The binder covered a surface made mostly of loops, with a short helical stretch alongside, on a ricin B lectin domain-containing protein from an unclassified Peniophora. The binder itself was a helical miniprotein of 68 residues.

The target sequence, possibly one domain of the protein: MLFSSLLALASAALVSATPTKRADNREWINLKAIYGYEGQDLCVGFPFPADSNYLGGAICETGNSKLSQLTTLIALYGVGKSGLLEIPKWGCPTSTGVSLVGASNIPIVKCNIDDKNQFWTIQNNGTVTNDATGTCLTLGKKAPGAPLTLNTCAGPQEPLATAQLFYYNDVSSY

The starting binder: RMSFIEALKEFLKENPNPTYLELYKFTDSYLEEASDEEVEDFPDNIEDIHEIIKENMKDYEAFIASFR

Predicted starting complex, target first:
């Protein structure tokens, strides 16, 4: 008399999605210097074909140039929110080992969400600051290929003021 | 189909002293004709690209100096 029935419970382990470089709702942008080069916009990006992996001035073209997309398309939060500045093909710029008097390039490295040296904020005044150092992105030479540097954020009367001003447009259709 | 590195070698053989903009335009043209797979395979190690440029460009030091 009597049979036992045992319901086998299927257990499913939900694996948390690992964060992606884009899971945090950063915007797709072009980050532009307030001055151009030979009638073209001058963007922050990877200055292909530069001799090392550093953040620099790069030509950004309107429309759908694939090289421009690979080099100047940036994931970053809009004004006032800190996050990784990501160039998907090349990685994330870092302040690690950077001279704060503009003597060294800003290397682009493997993105690491836990590394505060890779965190940047677009300020209301048009500067872009590094969170770890409190310094400003600076494009001193107004040419493609020229390295960006990190410098003390200039006041409006100081020589570097205009070299530290940027604006962005949203490129949501990428 | 030719990889970017192979195409770059051929370009430099025919154009051994290109300007920055000529290299940029060559690369842009390569990528515009490339498949999505070829764009994904586009090198992400600039040192590998510069090994090819250095070996095949007539005046590599002058080219590099134009950035500095």
């Amino acid at each position: 008399m009597l049979f036992s029935s045992l319901l086998a419970l299927a257990s499913a382990a939900l694996v948390s999605a690992t964060p992606t470089k884009r899971a945090d709702n950063r915007e797709w942008i072009n980050l532009k210097a307030i001055y151009g080069y030979e009638g073209q916009d001058l963007c922050v990006g990877f200055p292909f074909p530069a001799d090392s992996n550093y953040l620099g001035g790069a030509i950004c073209e309107t429309g759908n140039s694939k090289l421009s997309q690979l080099t100047t398309l940036i994931a970053l939060y809009g004004v006032g929110k800190s996050g990784l500045l990501e160039i998907p093909k090349w990685g994330c710029p870092t302040s690690t080992g950077v001279s704060l008097v503009g003597a060294s390039n800003i290397p682009i490295v493997k993105c690491n969400i836990d590394d505060k040296n890779q965190f940047w904020t677009i300020q209301n005044n048009g500067t872009v600051t590094n969170d770890a150092t409190g310094t400003c992105l600076t494009l001193g030479k107004k040419a493609p290929g020229a390295p960006l540097t990190l410098n003390t954020c200039a006041g409006p009367q100081e020589p570097l003021a205009t070299a530290q001003l940027f604006y962005y447009n949203d490129v949501s259709s990428y | 189909r030719m990889s970017f590195i192979e195409a770059l070698k051929e370009f430099l053989k025919e154009n051994p002293n290109p300007t920055y903009l000529e290299l940029y335009k060559f690369t842009d043209s390569y990528l515009e004709e490339a498949s999505d797979e070829e764009v994904e395979d586009f090198p992400d190690n600039i040192e590998d690209i510069h090994e090819i440029i250095k070996e095949n460009m007539k005046d590599y030091e002058a080219f590099i100096a134009s950035f500095r």

All structures and binding outcomes here came from prediction, not measurement. Each step was compared with the working design, meaning the best one so far.

## Step 1: I46K

The predicted effect of I46K was strongly negative. The binder's isoleucine, on helix 3, had nestled against target F46, F48, P49 and S52, and with lysine the binder could not be placed reliably. A charge probably did not suit this largely nonpolar patch.

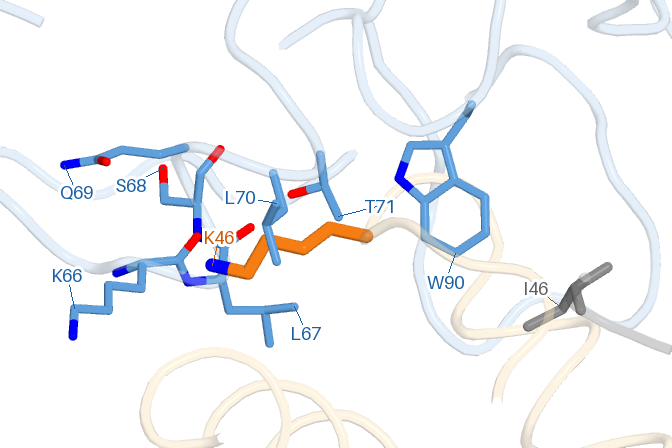
I46K is laid onto the earlier pose near target K66, L67, L70 and W90, with the old side chain gray, the new one orange and target residues blue. Here and below, any dashes link polar atoms that lie close in one sampled model; the text counts only contacts that most of the models share.

## Step 2: T27S and P43Q

Together, T27S and P43Q came out ahead in the prediction, and both entered the working design. Glutamine on helix 3 lay against target K89 and W90, which proline had only grazed. Serine on helix 2 stayed near target F48 but eased away from L67. This step alone could not divide the credit.

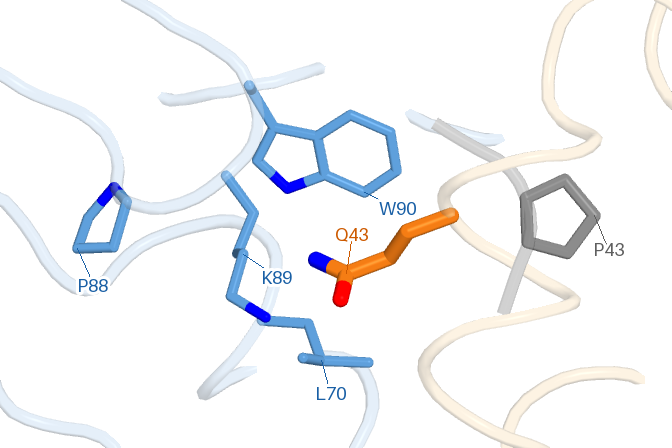
P43Q is shown with target L70, P88, K89 and W90.

## Step 3: Y60V

Y60V ranked worse and was dropped. The helix 4 tyrosine had touched and hydrogen-bonded to target D51, whereas valine met target A50 instead. Losing the hydroxyl and the ring's reach may explain the cost.

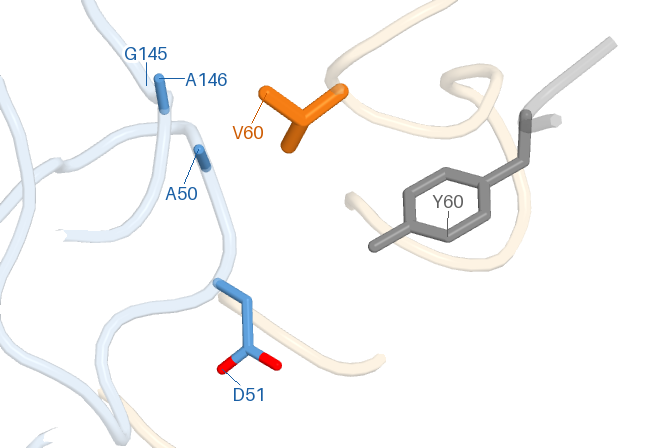
Y60V appears beside target A50 and D51, with the old binder laid onto the new pose.

## Step 4: E47H

E47H was predicted to be neutral and was not kept. The glutamate on helix 3 had no consistent partner, and histidine merely brushed target S52 and N53, suggesting a peripheral position.

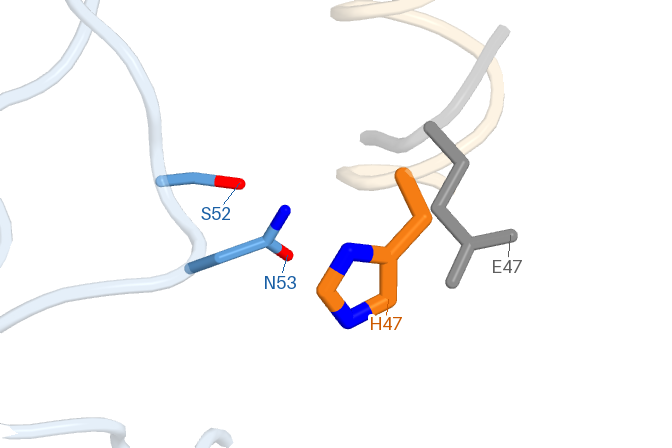
E47H is shown beside target S52 and N53.

## Step 5: V39E

The swap V39E came out behind in the prediction. On helix 3, it traded valine's contact with target L70 for packing and a salt bridge with target K66. The ion pair apparently did not repay the lost nonpolar contact.

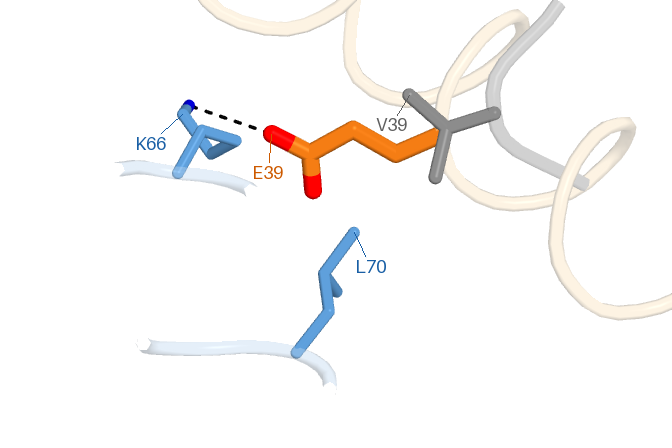
V39E is drawn with target K66 and L70.

## Step 6: L31A

L31A was predicted to be severely damaging. Leucine on helix 2 had rested on target L67, which alanine could scarcely reach, and binder F42 lost its own contact with that residue. The shorter side chain probably left a gap in a shared hydrophobic cluster.

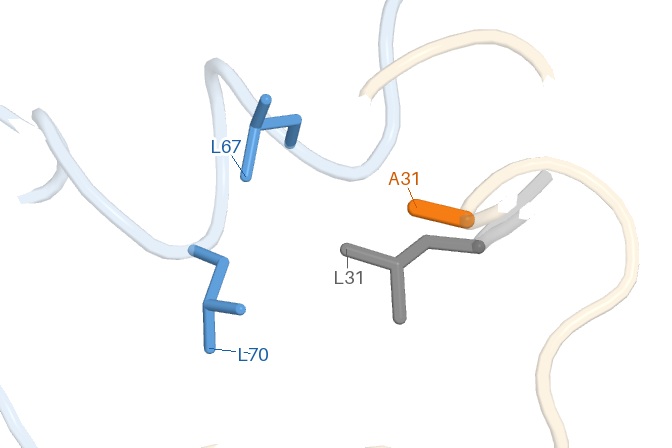
L31A appears with target L67 and L70.

## Step 7: E40Q

E40Q was predicted to be tolerated, with no gain, so glutamate stayed. The swap removed a salt bridge from helix 3 to target K89. That bridge seemed to contribute little, as is common when water competes for the charges.

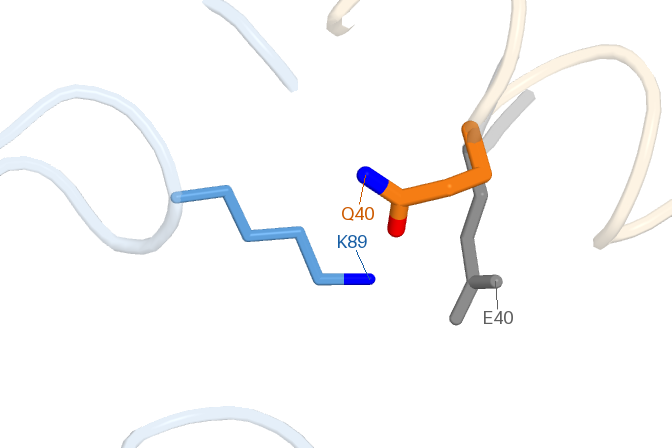
E40Q is shown next to target K89.

## Step 8: Y20L

With Y20L, the design ranked far worse. The helix 2 tyrosine had hydrogen-bonded to the backbone of target P47 and F48 while contacting F48, P49, I59, P144 and G145. Leucine reached only target Y37 and P144, and binder Y24 lost contacts too. Hydrophobicity alone apparently could not replace the ring and its hydroxyl.

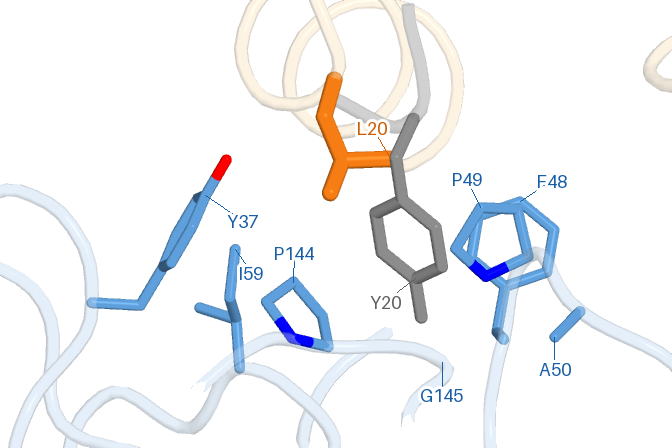
Y20L is drawn among target Y37, F48, P49, I59 and P144.

## Step 9: E32S

E32S was predicted to be beneficial and joined the working design. Glutamate on helix 2 had hydrogen-bonded to the backbone of target K66, and serine bonded to the backbone of both K66 and N64. A small polar residue may have fitted more closely here.

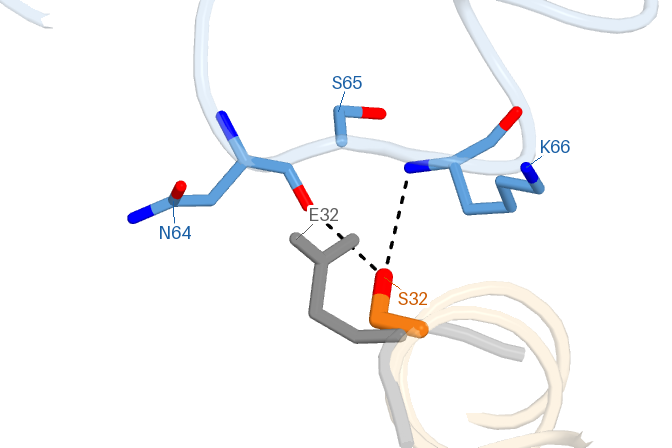
E32S is shown with target N64, S65 and K66.

## Step 10: Y20R and I53D

The pair Y20R and I53D came out far behind in the prediction, and the binder shifted on the target. Arginine lost tyrosine's backbone hydrogen bonds and brought a positive charge near target K141. Aspartate on helix 3 gave up isoleucine's contact with target F48. Either swap, or both, could have been responsible.

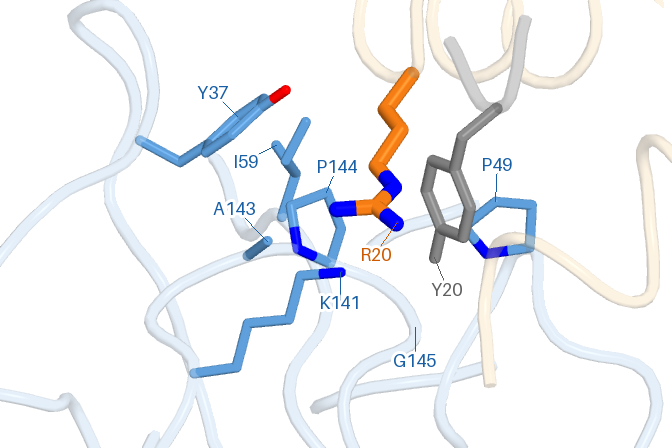
Y20R appears among target Y37, K141, A143 and P144.

## Step 11: D28N

D28N had a negative predicted effect. It removed a negative charge on helix 2 near target E61 and preserved hydrogen bonds to target S65 and the backbone of K66 and L67. Packing against S65 was lost, as was binder H50's contact with target F48, but the contacts did not clearly explain the result.

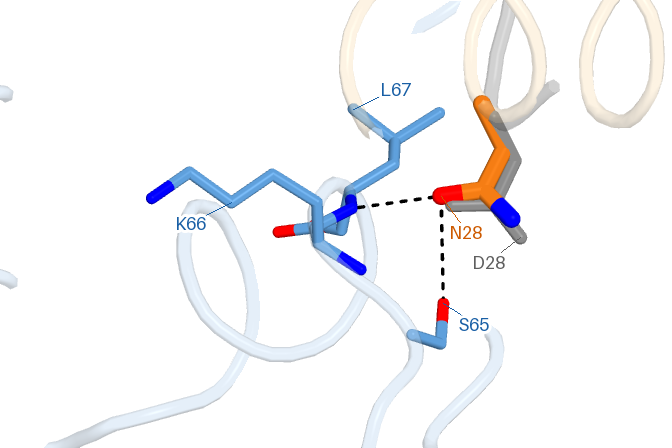
D28N is drawn with target S65, K66 and L67.

## Step 12: Y24W

Y24W was predicted to be advantageous and was carried forward. Tryptophan on helix 2 retained tyrosine's contacts with target P49, I59 and L67 and spread onto E61 and S68. The broader ring probably more than made up for a lost hydrogen bond to the S68 backbone.

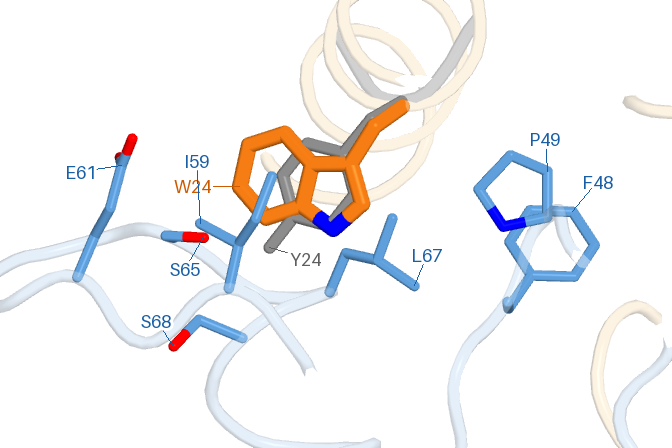
Y24W is shown among target P49, I59, E61, L67 and S68.

## Step 13: S27T

The reversal S27T ranked about the same, so serine remained. Threonine restored fuller contact with target F48 and L67 to no evident benefit. This pointed to P43Q as the likelier source of the gain in step 2, although the binder had since changed elsewhere.

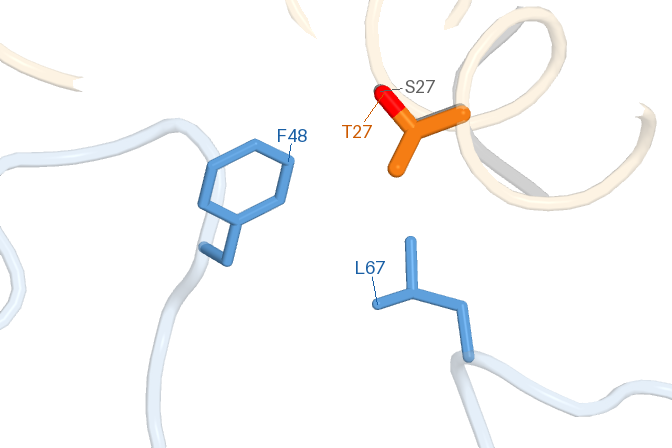
S27T appears beside target F48 and L67.

## Step 14: L31E

L31E was predicted to be highly deleterious. Leucine had leaned on target K66 and L67, and the glutamate variant yielded no dependable binding arrangement. Taken with the alanine result, this suggested a need for nonpolar bulk, even beside a lysine.

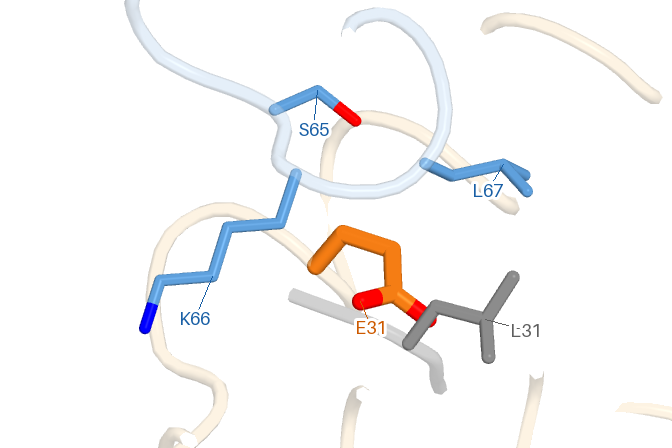
L31E is shown with target S65, K66 and L67.

## Step 15: F42D and S66L

Combining F42D with S66L ranked far worse, leaving the binder's placement uncertain. Phenylalanine on helix 3 had contacted target F48, L67 and W90, while serine on helix 4 had hydrogen-bonded through its backbone to target K141. A charge among those hydrophobic residues was a plausible cause, but neither swap was tested alone.

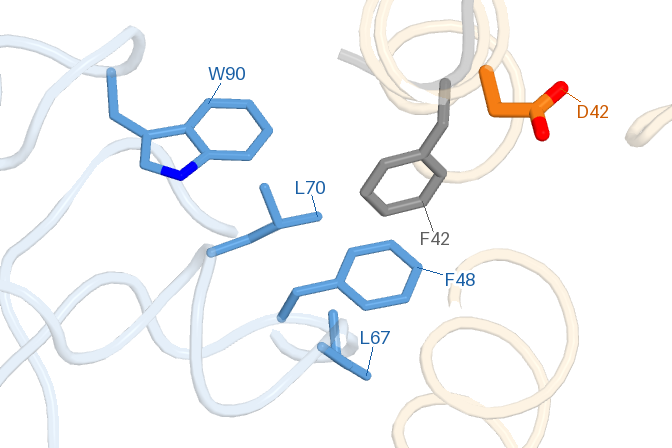
F42D is laid onto the earlier pose beside target F48, L67, L70 and W90.

## Step 16: F42Y

F42Y came out behind in the prediction and was set aside. Tyrosine still met target F48 but exchanged L67 and W90 for L70, and binder Y20, H50 and F67 also lost contacts. The added hydroxyl may have nudged the ring out of its nonpolar seat.

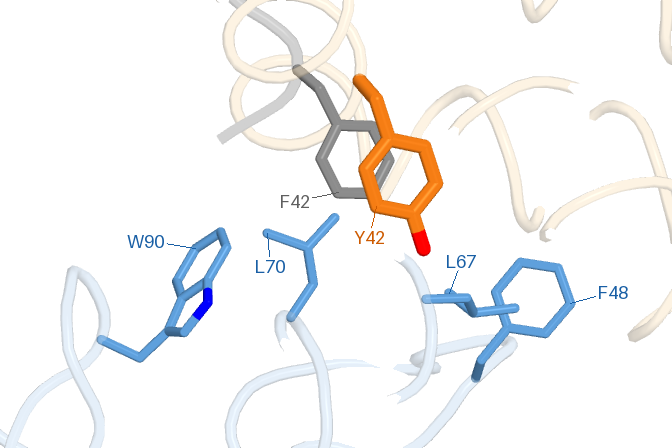
F42Y is drawn with target F48, L67, L70 and W90.

## The design and its interface

The best design overall came from step 12. It carried Y24W, T27S, E32S and P43Q, ranked far better than the start, and had a confidently predicted interface.

Its sequence: RMSFIEALKEFLKENPNPTYLELWKFSDSYLSEASDEEVEDFQDNIEDIHEIIKENMKDYEAFIASFR

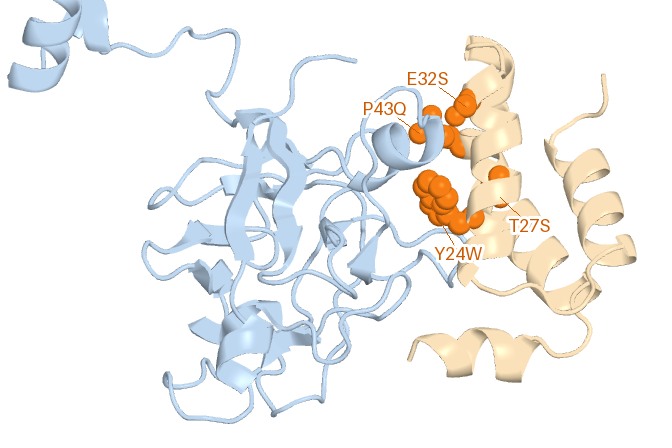
The whole final complex is shown with the target pale blue, the binder pale orange and the side chains that differ from the start as orange spheres.

The predictions favored a binder whose second and third helices covered the target's nonpolar surface around F48, P49, L67 and W90. On the binder, that meant leucine's bulk at 31, phenylalanine at 42 and a hydrophobic side chain such as isoleucine at 46. They also favored tyrosine at 20, apparently for both packing and bonds to the target backbone, and the broad ring of tryptophan at 24.

Around that core, the preferred binder residues were aspartate at 28, serine at 32, valine at 39, tyrosine at 60 and probably glutamine at 43. Positions 27, 40 and 47 were indifferent to the single swaps tried. The predictions argued against shrinking the core side chains, placing charges among them, adding a hydroxyl to the ring at 42, or giving up the nonpolar contact at 39 for a salt bridge.